The target is a YgiT-type zinc finger domain-containing protein from Mycoplasmatota, possibly just one domain of it. The site centers on a largely hydrophobic strand with an exposed backbone edge, flanked by helices and loops.

Target sequence: MPKLFKTKSVHMSFVQKKNLYAEYKSAVKQGFIAGPAASFNEFISMPNFDIMVDMKCLHCGFELTVNFSGYAHFMETEGAAFPVDVCSHCGKLQFVPLDIYHKLID

Starting 85-residue minibinder: GLFKVRDPSPEEFVAFVIRKARKVLNEEDLKEFLKMFIKALDLMYEEMKDQENVYIQIIGEIYRIPREDLKEIANRLKDELKKLQ

The predicted pose of the binder on its target:
Amino acid sequence: MPKLFKTKSVHMSFVQKKNLYAEYKSAVKQGFIAGPAASFNEFISMPNFDIMVDMKCLHCGFELTVNFSGYAHFMETEGAAFPVDVCSHCGKLQFVPLDIYHKLID
Amino acid sequence: GLFKVRDPSPEEFVAFVIRKARKVLNEEDLKEFLKMFIKALDLMYEEMKDQENVYIQIIGEIYRIPREDLKEIANRLKDELKKLQ
Repeated sequence: MPKLFKTKSVHMSFVQKKNLYAEYKSAVKQGFIAGPAASFNEFISMPNFDIMVDMKCLHCGFELTVNFSGYAHFMETEGAAFPVDVCSHCGKLQFVPLDIYHKLID
Repeated sequence: GLFKVRDPSPEEFVAFVIRKARKVLNEEDLKEFLKMFIKALDLMYEEMKDQENVYIQIIGEIYRIPREDLKEIANRLKDELKKLQ
């Protein structure tokens, strides 16, 4: 199955999982992810929970490796996916997967 | 499932994208986002030929878009960009 960008799987400690779950709950509360929030056990049991994506901002070049557990789920089981987000460094809506970054620059 | 996925029409999707972008971007940044996003839609159309649907995530919300709708969406966004210029 073709993909627009590469992902990677990482091993996560229990503390890392708890921290990610706290961020997930915050995102649900803020309306960035549809609610209601899954329980902790449901959240860490999702397929592709530990999938990471390298991201880069098209405006300022800021790079960060992020967890896309919900999005990674769709990437592995639903086919093509494209995330775009606000860059935490410059505030522009230009934060995309690194592979897509390279495909979009002239 | 655990995450909400929306199934908008092309018209609805364009409205959602513009509204979400305006909440975080000034007019100049909105223009630059639209130019980029139109290019990304074309990329998705060409790269995902064997996919019935593509998934687009913008500021935490996931949209399931039929691949066949990507061209209409891109054209509607070009029209919106033209209104800003």

All structures and binding effects here come from computation, not measurement. Each trial makes swaps in the binder and is compared with the parent, the best design so far.

## Trial 1: Asp42Tyr/Met48Asn/Gln57Ile

Binder Asp42 has no steady contact, and Met48 rests on target Pro2, Lys3, Leu4 and Ala80. Gln57, in the binder's first strand, lies against target Tyr71 and Pro83 and pairs its backbone with Phe82 and Val84.

The variant ranks level with the parent. Tyr42 finds no partner, Asn48 keeps only glancing contacts, and Ile57 preserves glutamine's. Methionine's packing may be dispensable, or offset by a gain elsewhere.

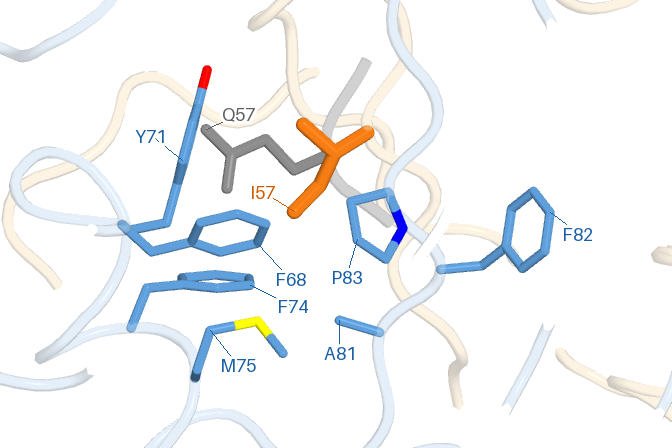
Gln57Ile near target Tyr71 and Pro83, with the old side chain gray, the new one orange and target residues blue. Here and below, any dashes link polar atoms that lie close in one sampled model; a bond that most other predictions lack is treated as absent in the text.

## Trial 2: Lys4Pro/Tyr55Leu/Ile59Arg

Binder Lys4 has no lasting contact. Tyr55 covers target Phe74, Glu78 and Ala81, hydrogen-bonds to Glu78, and pairs with the Ala80 and Phe82 backbone. Ile59 touches target Phe32, Val86 and Leu93 and pairs with Val84.

Predicted binding is essentially unchanged. Pro4 stays free, Leu55 keeps only the Phe82 backbone bond, and Arg59 loses Phe32. The contacts don't explain why these losses cost so little.

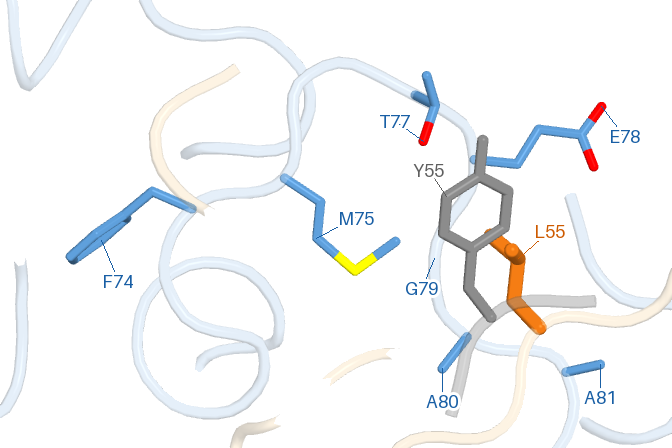
Tyr55Leu beside target Phe74, Glu78 and Ala81.

## Trial 3: Phe3Pro/Lys4Glu/Lys35Arg

Binder Phe3 sits against target Tyr24, Ile33 and Gly70, while Lys4 and Lys35 lack stable partners.

Together the swaps are computed to be neutral. Pro3 touches target Gly70 and Phe74, Glu4 reaches Ala34, and Arg35 stays unengaged. The binder's N-terminal loop seems able to trade one set of contacts for another.

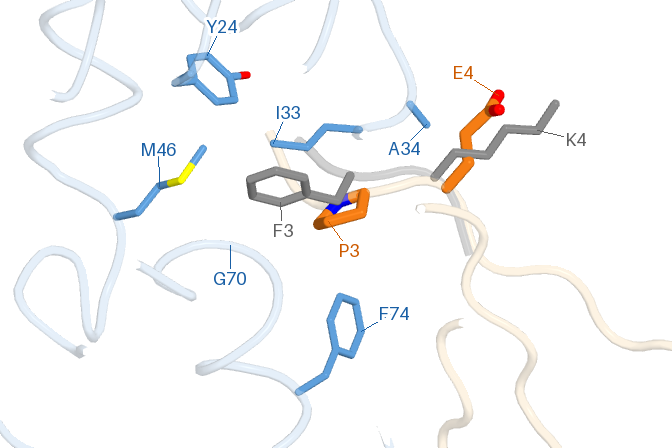
Phe3Pro/Lys4Glu among target Tyr24, Ile33, Ala34, Gly70 and Phe74.

## Trial 4: Phe33Leu/Tyr55Gln/Ile62Leu

Phe33, in the binder's second helix, leans on target Leu93. Binder Tyr55 spans target Phe74, Glu78 and Ala81, and Ile62 also meets Phe74.

This combination ranks lower. Both leucines keep their partners, but Gln55 loses target Glu78, Ala81 and the Ala80 backbone bond. Binder Glu47's salt bridge to target Lys103 also goes. Looser strand pairing may contribute, though no swap is isolated.

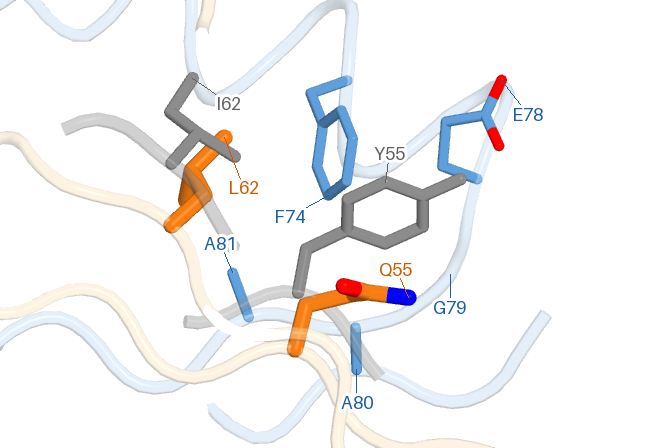
Tyr55Gln/Ile62Leu around target Phe74, Glu78 and Ala80.

## Trial 5: Glu61Asp

Binder Glu61 only grazes target Phe32. Shortening it leaves the ranking about where it was. Asp61 keeps the charge and the same faint contact, so side-chain length probably matters little here.

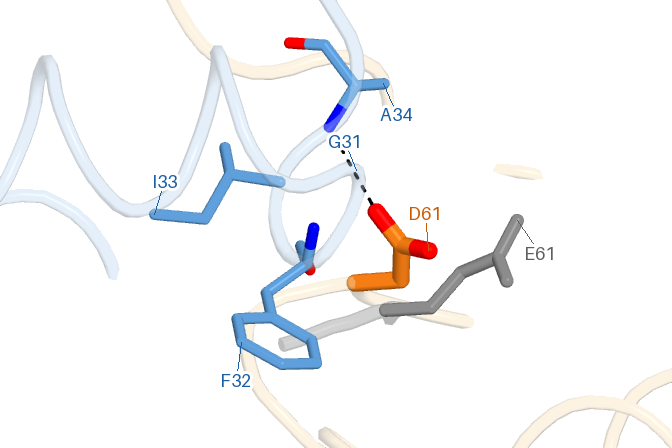
Glu61Asp near target Phe32.

## Trial 6: Leu43Lys

Leu43, in the binder's second helix, lies against target Lys103. With lysine there, predicted binding is far weaker, and the complex can no longer be modelled confidently.

That leaves no new contacts to trust. Leucine likely covers the hydrocarbon stem of target Lys103, whereas lysine would bring like charges together and weaken that nonpolar contact.

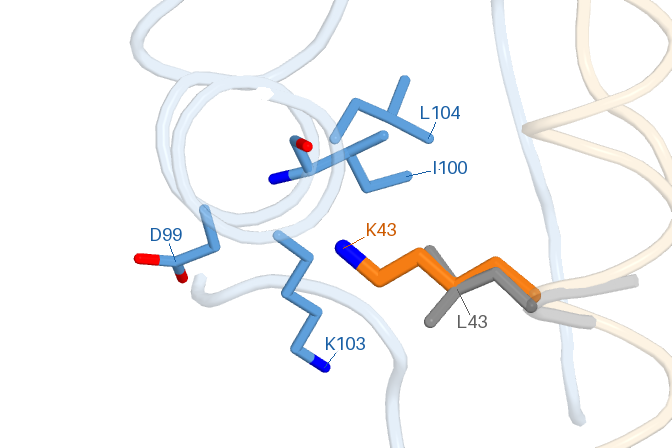
Leu43Lys, laid onto the parent's pose, near target Ile100, Lys103 and Leu104.

## Trial 7: Val5Ile

Binder Val5 touches target Phe74. The swap makes no real difference to predicted binding. Although larger, Ile5 holds no steady contact, suggesting that this interaction is peripheral.

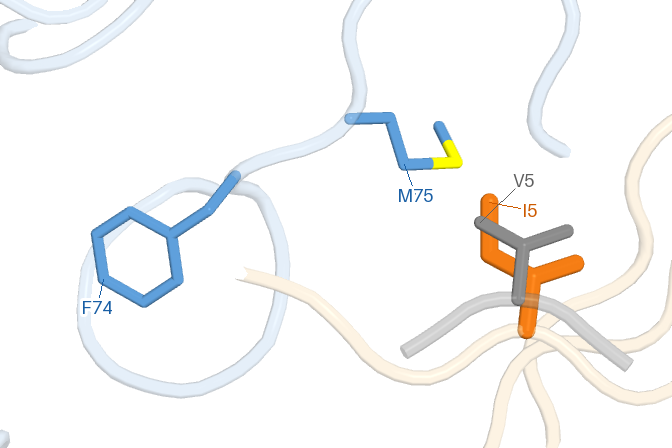
Val5Ile near target Phe74 and Met75.

## Trial 8: Phe33Gly/Tyr55Val/Gln57Trp

Binder Phe33 contacts target Leu93, Tyr55 covers Phe74, Glu78 and Ala81, and Gln57 meets Tyr71 and Pro83.

The set is computed to be unfavorable. Trp57 adds target Phe68 and the strand pairing survives, but Val55 loses Phe74 and the Glu78 hydrogen bond, and Gly33 hardly reaches Leu93. Glycine removes a large hydrophobic side chain and tends to destabilize helices, so it is one plausible cause.

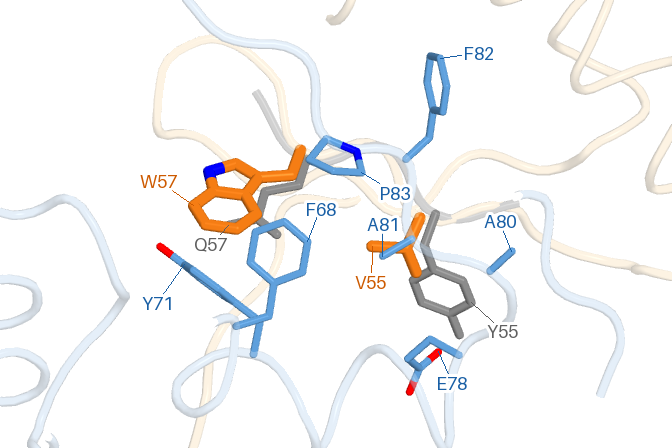
Tyr55Val/Gln57Trp with target Phe68, Tyr71, Glu78, Ala81 and Pro83.

## Trial 9: Lys4Pro/Met48Thr/Gln57Ile

Binder Lys4 is unengaged, Met48 rests on target Pro2, Lys3, Leu4 and Ala80, and Gln57 lies against Tyr71 and Pro83.

The variant ranks higher and becomes the parent. Pro4 brushes target Ala34, Thr48 skims Leu4 and Ala80, and Ile57 keeps glutamine's contacts. Binder Leu43 gains target Leu104, and binder Ile62 gains target Tyr71.

Isoleucine favors strands and suits these nonpolar rings, while proline may stiffen the loop. Both appeared in neutral combinations earlier, however, so the credit belongs to the set.

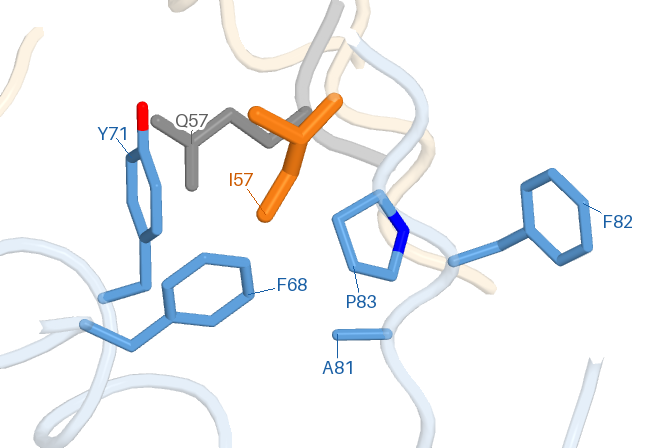
Gln57Ile beside target Phe68, Tyr71 and Pro83.

## Trial 10: Glu32Asn/Val54Asp/Tyr55Leu

Binder Glu32 has a backbone hydrogen bond with target Gln94, Val54 grazes Ala80, and Tyr55 retains its Phe74, Glu78 and Ala81 contacts.

These swaps are predicted to diminish binding sharply. All three new residues make only faint contact, and position 55 loses both backbone bonds. Aspartate is a poor strand former and here lies near target Glu78, so Asp54 may be unsettling the pairing.

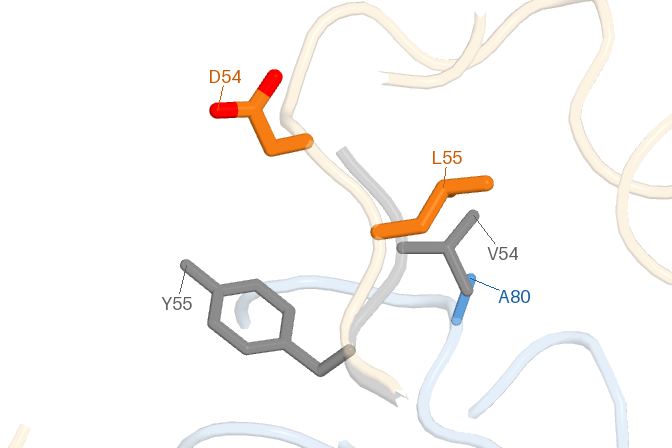
Val54Asp/Tyr55Leu near target Ala80, with the parent laid onto the new pose.

## Trial 11: Phe37Glu/Leu43Trp/Ile57Tyr

Binder Phe37 sits on target Phe82, Leu43 on Lys103 and Leu104, and Ile57 on Tyr71 and Pro83.

Predicted binding is weaker. Glu37 scarcely reaches target Phe82, Trp43 trades Leu104 for Leu4 and Ile100, and Tyr57 keeps isoleucine's partners. A carboxylate facing a hydrophobic patch is a likely penalty, though tryptophan's bulk could also matter.

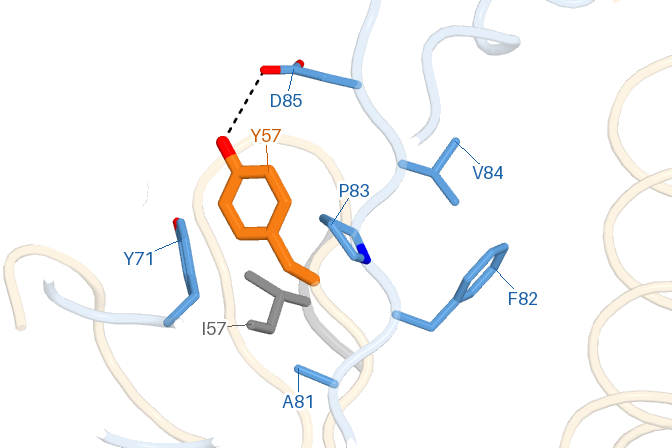
Ile57Tyr beside target Tyr71 and Pro83.

## Trial 12: Val54Leu

Binder Val54 makes marginal contact with target Ala80. The leucine variant ranks alongside the parent. Its contact is just as faint, so the extra carbon apparently finds nothing useful to fill.

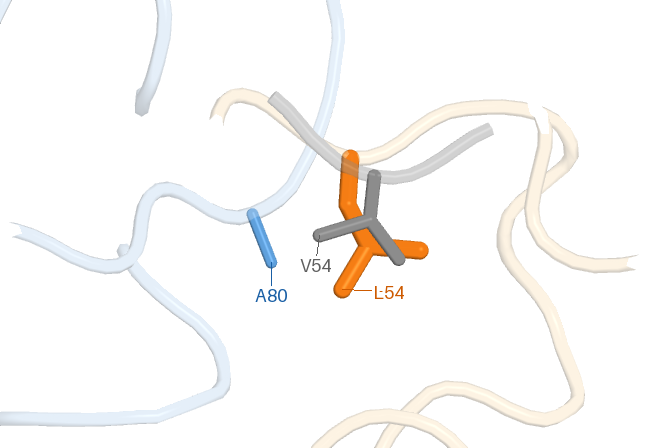
Val54Leu near target Ala80.

## Trial 13: Tyr55Lys

Binder Tyr55 covers target Phe74, Glu78 and Ala81 and hydrogen-bonds to Glu78. The swap is computed to be neutral.

Lys55 loses target Phe74 but forms a salt bridge with Glu78 and keeps both backbone bonds. The charge pair may compensate for the missing ring.

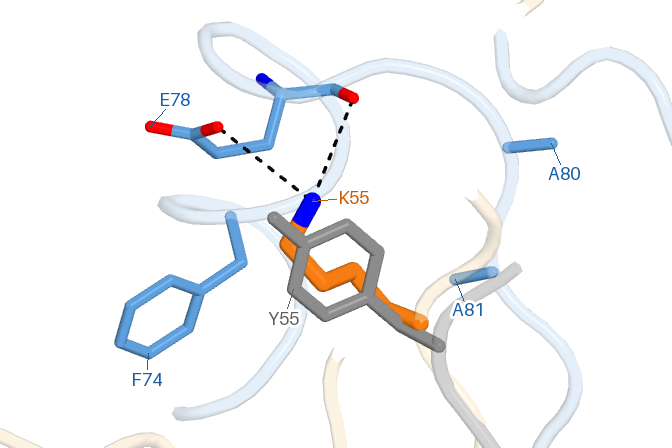
Tyr55Lys with target Phe74, Glu78 and Ala81.

## Trial 14: Phe33Leu/Met44Phe/Ile57Ser

In this parent, binder Phe33 touches target Val84 and Leu93, Met44 touches Phe82, and Ile57 meets Tyr71 and Pro83.

The variant ranks far lower. Leu33 loses target Val84, Phe44 leaves Phe82 for Leu4, and binder Ala40 and Leu43 lose target Leu104. Ser57 keeps its contacts and adds a hydrogen bond to target Tyr71. That bond apparently cannot make up for poorer hydrophobic packing along the helix.

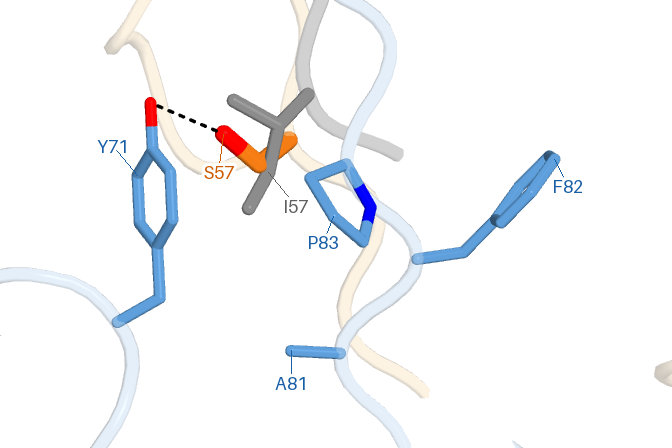
Ile57Ser beside target Tyr71 and Pro83.

## Trial 15: Tyr55Leu

Binder Tyr55 lies across target Phe74, Glu78 and Ala81, with its hydrogen bond to Glu78. This swap is predicted to boost binding, and the variant becomes the parent.

Leu55 gives up that bond but keeps all three packing partners and both backbone bonds. Binder Asn53 now hydrogen-bonds to target Glu78, while binder Gln51 and Val54 settle against target Ala80. The smaller hydrophobic side chain may let this stretch seat more closely. Leucine lacked this packing in trials 2 and 10, so its benefit seems to depend on the surrounding sequence.

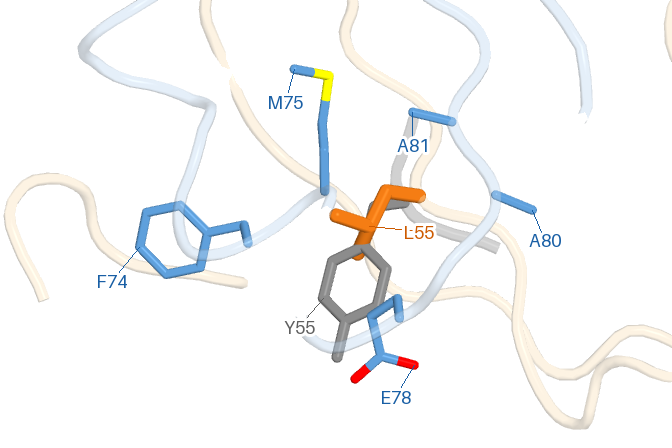
Tyr55Leu against target Phe74, Glu78 and Ala81.

## Trial 16: Asp42Glu/Gln51Lys/Ile59Arg

Binder Asp42 has no steady partner, Gln51 touches target Lys3 and Ala80, and Ile59 rests on Val86 and Leu93.

The combination is computed to be unfavorable. Glu42 stays free and Arg59 keeps isoleucine's contacts, but Lys51 moves to target Gly79, and binder Asn53 loses its bond to target Glu78. Repulsion from target Lys3 could explain the shift.

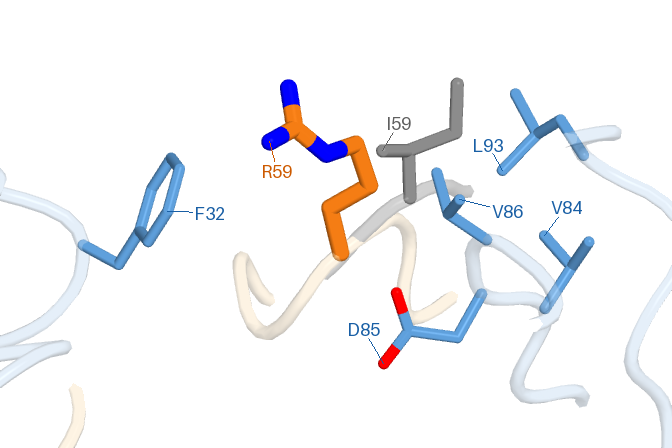
Ile59Arg near target Phe32, Val86 and Leu93.

## Trial 17: Glu32Asp/Gln51Lys/Ile59Arg

Binder Glu32 hydrogen-bonds to target His59, Gln51 meets Lys3 and Ala80, and Ile59 meets Val86 and Leu93.

This variant ranks below the parent. Asp32 loses target His59, Lys51 again moves to Gly79, and Arg59 keeps its partners. As before, binder Asn53 loses target Glu78 and binder Phe33 loses target Val84. The repeat implicates the two shared swaps without separating them, although Arg59 was tolerated within trial 2's combination.

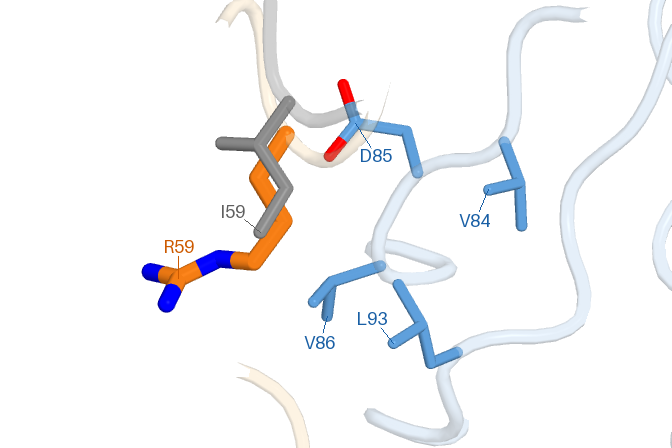
Ile59Arg near target Val84, Val86 and Leu93.

## What the target wants

The best design comes from trial 15 and carries Lys4Pro/Met48Thr/Tyr55Leu/Gln57Ile. It ranks higher than the start, and its predicted interface is confident.

Final sequence: GLFPVRDPSPEEFVAFVIRKARKVLNEEDLKEFLKMFIKALDLMYEETKDQENVLIIIIGEIYRIPREDLKEIANRLKDELKKLQ

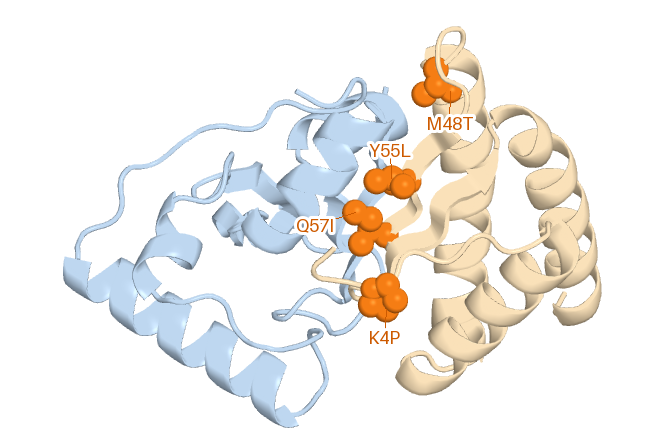
The final complex, target pale blue and binder pale orange, with side chains that differ from the start as orange spheres.

The predictions favor a binder strand whose positions 55, 57 and 59 pair with the target backbone from Ala80 to Val84. Medium-sized hydrophobic side chains suit it: leucine at 55 over target Phe74 and Ala81, isoleucine at 57 against Tyr71 and Pro83, and isoleucine at 59 against Val86 and Leu93. Only the leucine's benefit is shown by a single swap.

They also favor a nonpolar helix face, with binder Phe33 on target Val84 and Leu93, binder Phe37 and Met44 on target Phe82, and binder Leu43 on target Lys103 and Leu104. At the rim, the best design uses binder Glu32 to reach target His59, and binder Asn53 and Arg64 to engage target Glu78. Binder positions 5, 54 and 61 tolerate conservative swaps.

The clearest thing to avoid is lysine at binder position 43. On the less direct evidence of combined swaps, the predictions also discourage shrinking Phe33, placing acids at 37 or 54, and pairing Lys51 with Arg59.